Biochemist: The target is a SnoaL-like domain-containing protein from Pseudomonadota: MQAADPLAVVQRFFRRAGTAQDVSEIAELVSEDVDWFVAGDLETVPWIGRKAGRAGAAQFYAQIREQLISERFEITTFVAQGERVLALGELASRVRRTGKLIESEFAFDFVVKNGLITRFRLFEDSFAVAAACA

The starting binder is a nanobody, numbered sequentially along its chain: QVQLVESGGGLVQAGGSLRLSCAASGRTFSSYDMGWFRQAPGKEREFVAVVEGKTGVPDYAHSVKGRFTISRDNAKNTVYLQMNSLKPEDTAVYYCAVMVVRGNFFGALYWGQGTQVTVSS

Predicted complex (target, then binder):
């Protein structure tokens, strides 16, 4: 398996998300023209929506670390086909401001080209997320 | 089951070098991502370095990048951590770990017993 293999890149992305001191290290795996979007209640949930470039990807993780305490994050399945990688799993995160718990299954949907993530989607229970932030 | 045995720890002066080894048992060593973590007294265990099993790609914590080099020898089922330009803040128990690919992506599935590294000023 080569270093630029889409599955390897996504697995490296999640490892850096969990271990990197600086969120810019996570963003190094993302292209500047990335199509990055997380749907949901944009008025209530500060870290979601559209992000631009590596700076936007870094901002997403900076907001997550600032506003949430991760209590569980488990990827149960990877599905890779060509440039596309899905990561399925479940999470539990506590919102620092409200003290409320987000519990959700998730699907991350990636496209990886030339060793860089060019498309990022997180699908989760957006109602649960917004309710925990209210 | 995987057993991990670390060696190579010891006392060294600041600026010095040490080489840690981790011997692994198991038929699938080459498919495992292998890592090193460390724990200083009163602190939580922190990530130091990893070498991917399938790609051979190394990665490092920012605090050790440029000073530490992780490598693996699949024929000997061994992972190494070459530690150069050691600082007193590198003093810790160093643990070898098998990193999971699925499930606990941020954690280790198996740990060694650890080897003490002490860096004197």
């Amino acid at each position: 398996m080569q270093a630029a293999d889409p599955l390897a890149v996504v697995q490296r992305f999640f490892r850096r998300a969990g271990t990197a001191q600086d969120v810019s290290e996570i963003a190094e795996l993302v292209s500047e023209d990335v199509d990055w979007f997380v749907a949901g209640d944009l008025e209530t949930v500060p870290w979601i929506g559209r992000k631009a470039g590596r700076a936007g990807a870094a901002q997403f993780y900076a907001q997550i670390r600032e506003q949430l305490i991760s209590e569980r994050f488990e990827i149960t399945t990877f599905v890779a086909q060509g440039e596309r990688v899905l990561a399925l799993g479940e999470l539990a995160s506590r919102v620092r401001r409200t003290g409320k718990l987000i519990e959700s299954e998730f699907a991350f949907d990636f496209v990886v080209k030339n060793g860089l993530i060019t498309r990022f989607r997180l699908f989760e229970d957006s109602f649960a997320v917004a309710a925990a932030c209210a | 089951q995987v057993q991990l045995v670390e060696s190579g720890g010891g006392l060294v002066q600041a600026g010095g070098s040490l080489r840690l080894s981790c011997a692994a048992s198991g038929r699938t060593f080459s498919s495992y991502d292998m890592g090193w973590f460390r724990q200083a007294p009163g602190k939580e265990r922190e990530f130091v370095a990893v070498v991917e099993g399938k790609t051979g790609v190394p990665d490092y914590a920012h605090s050790v990048k440029g000073r530490f080099t992780i490598s693996r020898d699949n024929a000997k089922n061994t992972v190494y951590l070459q530690m150069n330009s050691l600082k007193p803040e590198d003093t810790a128990v160093y643990y070898c770990a098998v990193m999971v690919v699925r499930g606990n992506f941020f954690g280790a599935l198996y740990w060694g017993q650890g080897t003490q590294v002490t860096v004197s000023s």

Structural biologist: Every structure and effect here is computed rather than measured, by comparing predicted interfaces.

Biochemist: The first variant is D59Y, in the binder's CDR2, where the aspartate forms salt bridges with target R15 and R16. What happens?

Structural biologist: It is predicted to bind far more weakly, and no reliable pose emerges. Tyrosine is bulky and neutral, so the arginines on this helix presumably lose a well-placed counter-charge.

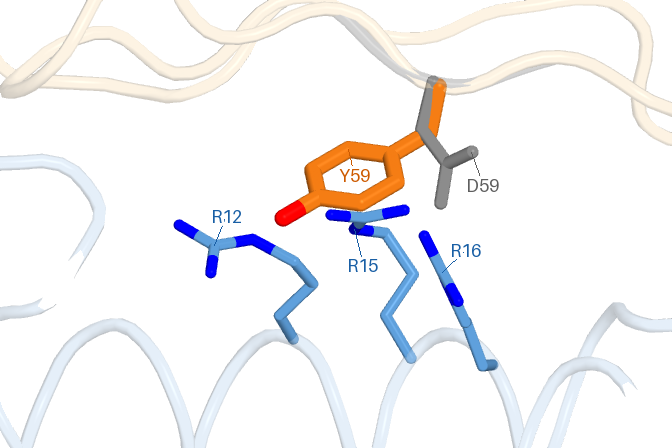
D59Y laid onto the earlier pose near target R12, R15 and R16, with the old side chain gray, the new one orange and target residues blue. Here and below, any dashes link polar atoms that lie close in one sampled model; the text follows the consensus of the predictions, so the two can differ.

Biochemist: What about T55D? This CDR2 threonine rests against the target's N-terminal M1, Q2 and A3.

Structural biologist: Computed binding goes down sharply, leaving no trustworthy placement for the binder. A charged group may be costly to bury where a small, neutral side chain fits.

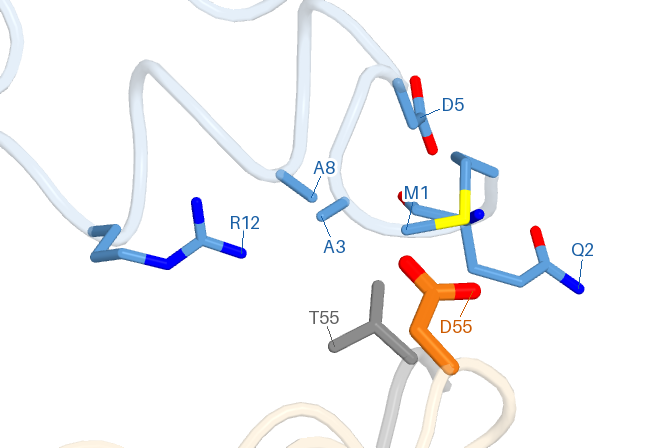
T55D with target M1, Q2, A3 and D5.

Biochemist: Next door, binder K54 leans on target M1. How does K54R fare?

Structural biologist: Predicted affinity is essentially unchanged. The arginine keeps that contact and hydrogen-bonds to target Q11, while binder F105 loses its contact with target R15. The gain and loss may cancel.

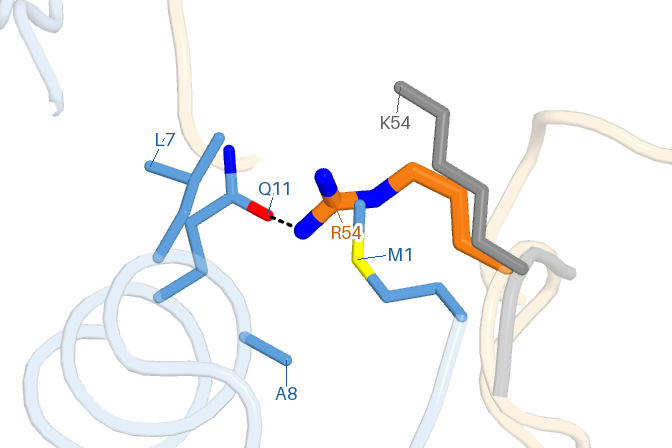
K54R with target M1 and Q11.

Biochemist: And V57I, which enlarges a CDR2 valine that touches target A3?

Structural biologist: The modelled interaction gets weaker. Isoleucine still meets A3, but binder T55 comes away from target Q2 and A3. The longer branched side chain seems to disturb its neighbor without reaching anything new.

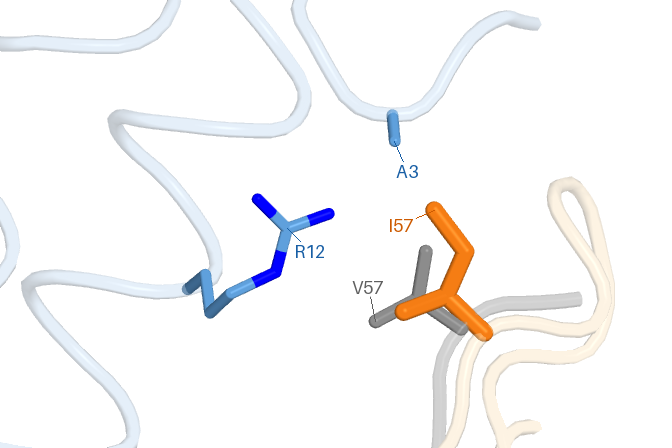
V57I with target A3 and R12.

Biochemist: In CDR3, G103 makes a backbone-to-backbone hydrogen bond with I75, on a target strand. What does G103D do?

Structural biologist: It leaves computed binding about level. The aspartate only grazes target E74, the backbone bond disappears, and binder F105 lets go of target R15. The contacts don't explain why these losses cost so little.

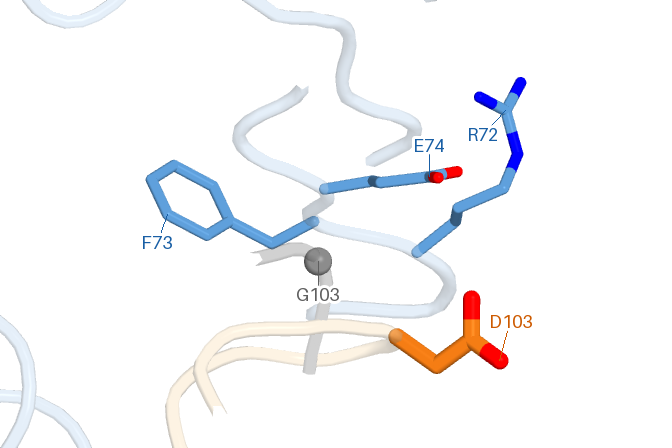
G103D with target R72, F73 and E74, the old binder laid onto the new pose.

Biochemist: Still on the starting design, F105V shrinks a CDR3 residue that lies against target Q11, F14 and R15.

Structural biologist: That variant is predicted to bind more tightly and becomes the baseline. The valine has no consistent target contact, but binder F106 now reaches target R15. Perhaps removing one ring lets the neighboring ring settle against the helix.

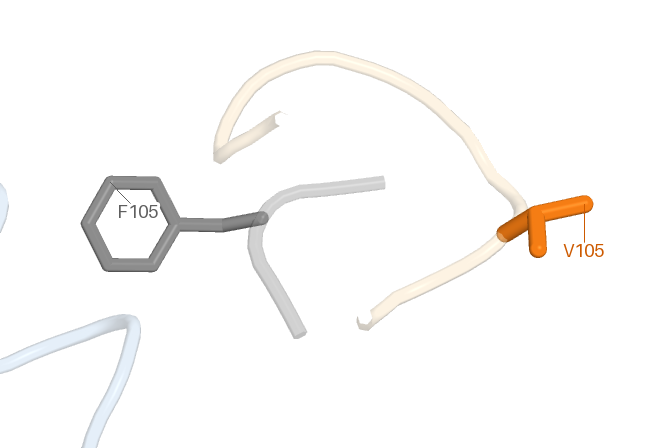
F105V, the old binder laid onto the new pose, with no target residue close enough to draw.

Biochemist: Binder F106 now covers target F14, R15, G18 and T19. What comes of F106Y?

Structural biologist: It is expected to reduce affinity. Tyrosine retains only the G18 contact, although binder V57 picks up target R12. The added hydroxyl probably suits this close-packed spot poorly and shifts the ring.

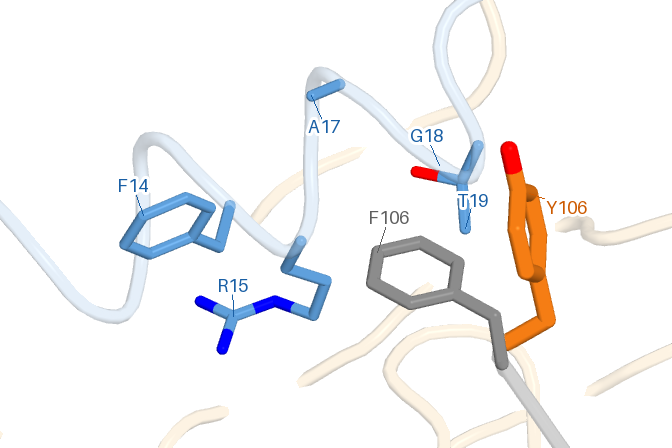
F106Y with target F14, R15, G18 and T19.

Biochemist: D59G removes the binder side chain that pairs with target R15 and R16. What follows?

Structural biologist: A steep drop in computed binding, with no dependable pose. Glycine cannot be too bulky, so together with the tyrosine result this points to a need for the carboxylate.

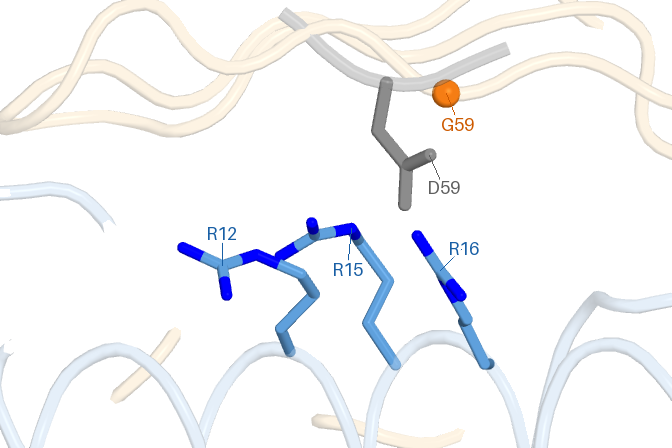
D59G with target R12, R15 and R16.

Biochemist: How about R102F, where the CDR3 arginine lies against target F78?

Structural biologist: The modelled interaction is about as strong as the baseline's. The ring merely brushes target I75, and binder F106 loses target R15. The positive charge appears dispensable, but phenylalanine finds no snug fit.

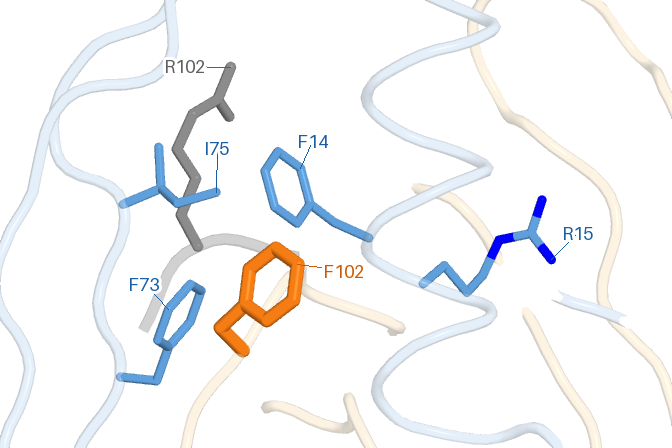
R102F with target F14, R15, F73 and I75, the old binder laid onto the new pose.

Biochemist: T55V swaps a hydroxyl for a methyl in the binder residue touching target M1 and Q2. Does that matter?

Structural biologist: It is predicted to diminish binding greatly, and the pose becomes uncertain. Valine has nearly threonine's shape, so with the aspartate result I infer that a neutral hydroxyl matters here, though the contacts show no hydrogen bond to confirm it.

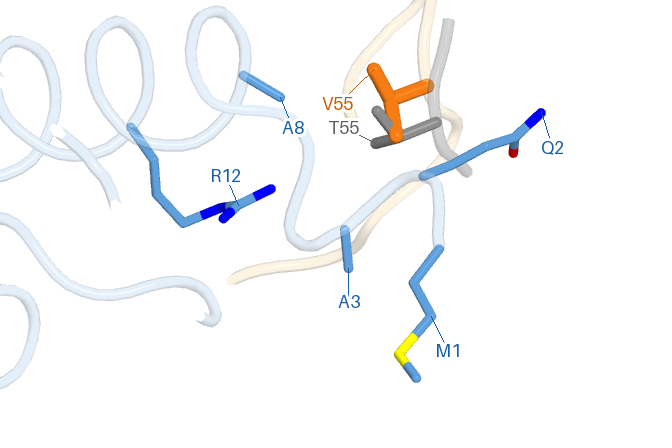
T55V with target M1, Q2 and A3.

Biochemist: D59E lengthens the binder's acid facing target R15 and R16 by one carbon. What is the result?

Structural biologist: Computed binding falls a long way. The glutamate bridges to target R12 and R16 instead. Target R15 pairs with binder D33 and rests on binder E52, but loses binder F106. Charge alone is apparently insufficient, and aspartate's shorter reach seems to keep this network in register.

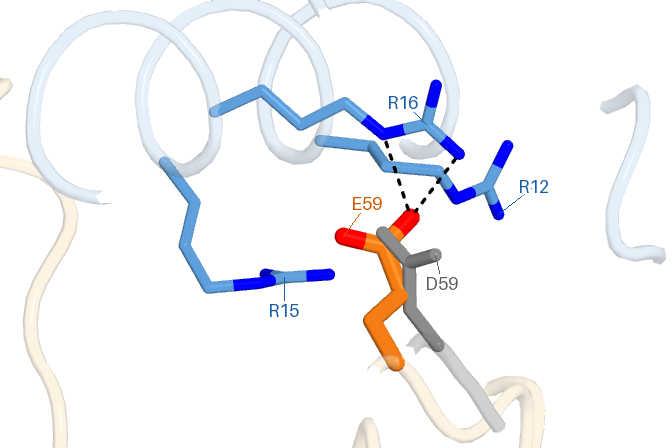
D59E with target R12, R15 and R16.

Biochemist: Then there is V57Y, replacing the binder valine beside target A3.

Structural biologist: This is expected to enhance affinity, and it joins F105V in the baseline. Tyrosine keeps A3 and also lies against target R12, while binder F106 trades target R15 for F73. An aromatic face suits arginine's flat, charged end, which could explain why tyrosine helps where isoleucine does not.

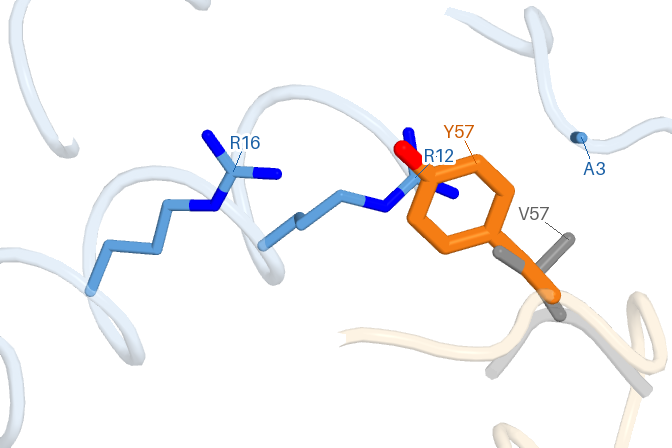
V57Y with target A3, R12 and R16.

Biochemist: In CDR1, D33 makes only glancing contact with target R15. What does D33E bring?

Structural biologist: The modelled interaction gets much weaker. Glutamate does form a salt bridge with R15, but binder M99 loses its hold on that arginine, and binder F106 gives up target F73 while gaining T19. The new ion pair probably comes at the expense of the surrounding packing.

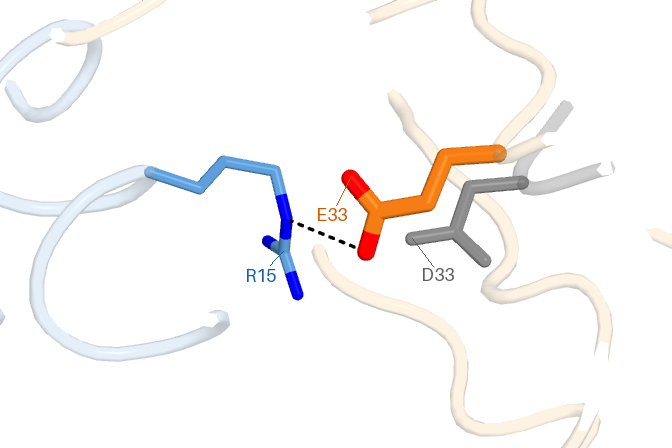
D33E with target R15.

Biochemist: Binder R102 now just skims target F78. How does R102I compare?

Structural biologist: It is predicted to boost binding and is carried forward. Isoleucine nestles against target T77 and F78. A compact, branched hydrophobic side chain seems to fit this strand better than either a flexible arginine or a broad phenylalanine.

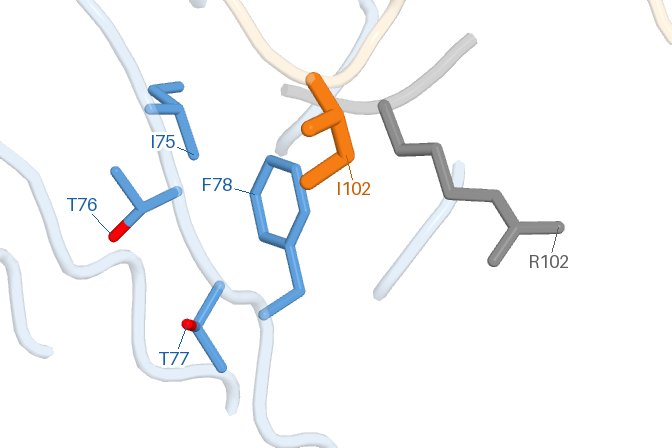
R102I with target I75, T76, T77 and F78.

Biochemist: What of N104E, at a CDR3 asparagine in light contact with target F73 and E74?

Structural biologist: Computed binding goes down. The glutamate hydrogen-bonds to the backbone of F73, and binder V101 and V105 gain contacts with target F78 and F14, respectively. Those additions don't explain the decline, though repulsion from the acidic target E74 might.

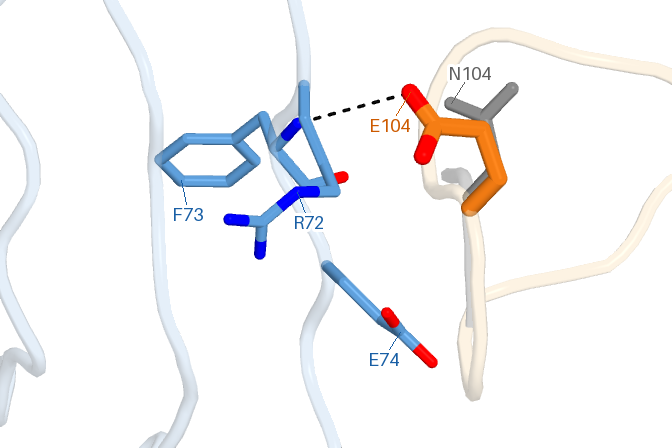
N104E with target R72, F73 and E74.

Biochemist: F106Y comes up on this baseline too, with the binder's ring now against target A17, G18 and F73. What happens here?

Structural biologist: The variant is predicted to bind more weakly. Tyrosine leaves that patch for target R15. Binder I102 slides from target T77 to T76, and binder V101 gains target F78. In both backgrounds the hydroxyl seems to dislodge the ring from a largely nonpolar site.

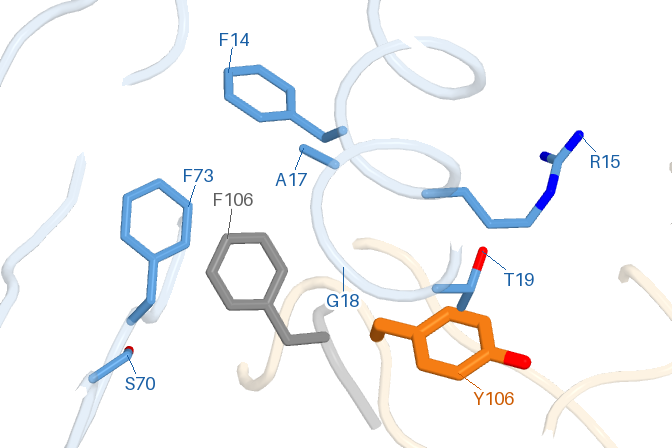
F106Y with target R15, A17, G18 and F73.

Biochemist: And L109F, at a CDR3 leucine that has no lasting contact with the target?

Structural biologist: It is expected to reduce affinity. Phenylalanine also stays clear of the target, yet binder I102 loses target T77 while binder V101 gains F78. The effect is probably indirect, through the shape of the loop.

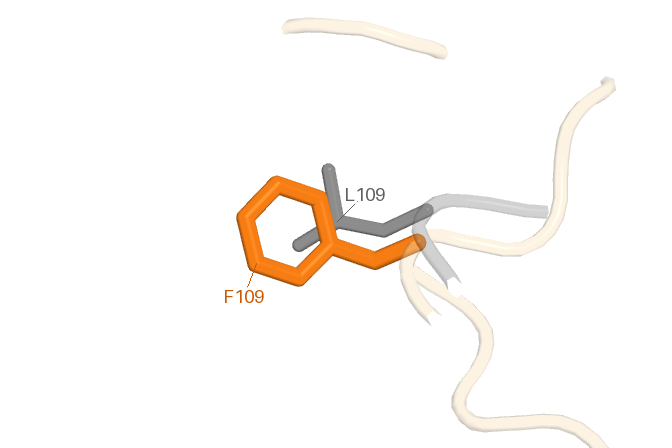
L109F, with no target residue close enough to draw.

Biochemist: K54S shortens and neutralizes the binder lysine resting on target M1. What does that do?

Structural biologist: Predicted binding holds steady, so the baseline stands. Serine still touches M1, and binder I102 adds target T76. With lysine, arginine and serine performing alike, neither length nor charge seems important here.

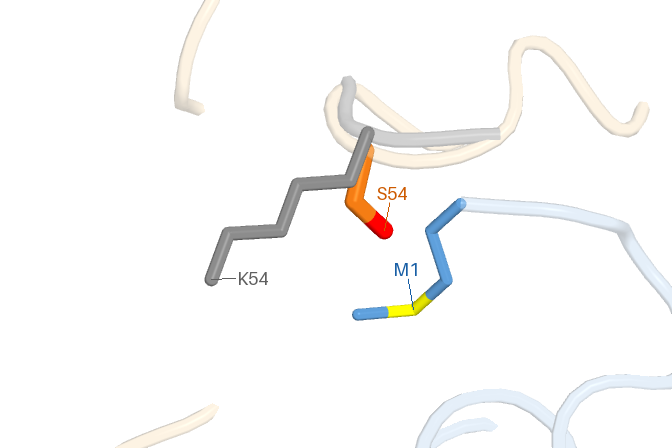
K54S with target M1.

Biochemist: Which design comes out best overall?

Structural biologist: The one combining F105V, V57Y and R102I. It is predicted to bind far more tightly than the starting nanobody, with a confidently modelled interface.

Its sequence is: QVQLVESGGGLVQAGGSLRLSCAASGRTFSSYDMGWFRQAPGKEREFVAVVEGKTGYPDYAHSVKGRFTISRDNAKNTVYLQMNSLKPEDTAVYYCAVMVVIGNVFGALYWGQGTQVTVSS

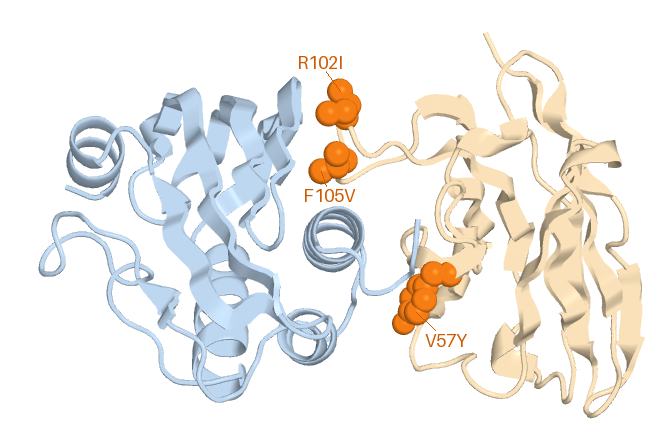
The final complex, with the target pale blue, the binder pale orange and the side chains that differ from the start as orange spheres.

Biochemist: So what does this target want from a binder?

Structural biologist: The predictions favor precisely placed acids against the target's helical arginines. Binder D59 pairs with R15 and R16, and binder E52, which no variant tests, pairs with R12 and R15. Around them, they favor tyrosine at binder position 57 to cover target A3 and R12, and threonine at 55 against the target's N-terminus. Position 54 is forgiving.

In CDR3 they favor nonpolar side chains of the proper size: isoleucine at 102 on target T77 and F78, phenylalanine at 106 on target A17, G18 and F73, and the small valine at 105, which in the final model touches target F73 and I75.

They argue against replacing binder D59 or T55, even with close relatives, and against glutamate at 33 or 104, isoleucine at 57, tyrosine at 106 and phenylalanine at 109. A new salt bridge or hydrogen bond is not enough by itself, and the predictions favor edits that fit the surrounding packing while leaving the arginines their existing acidic partners.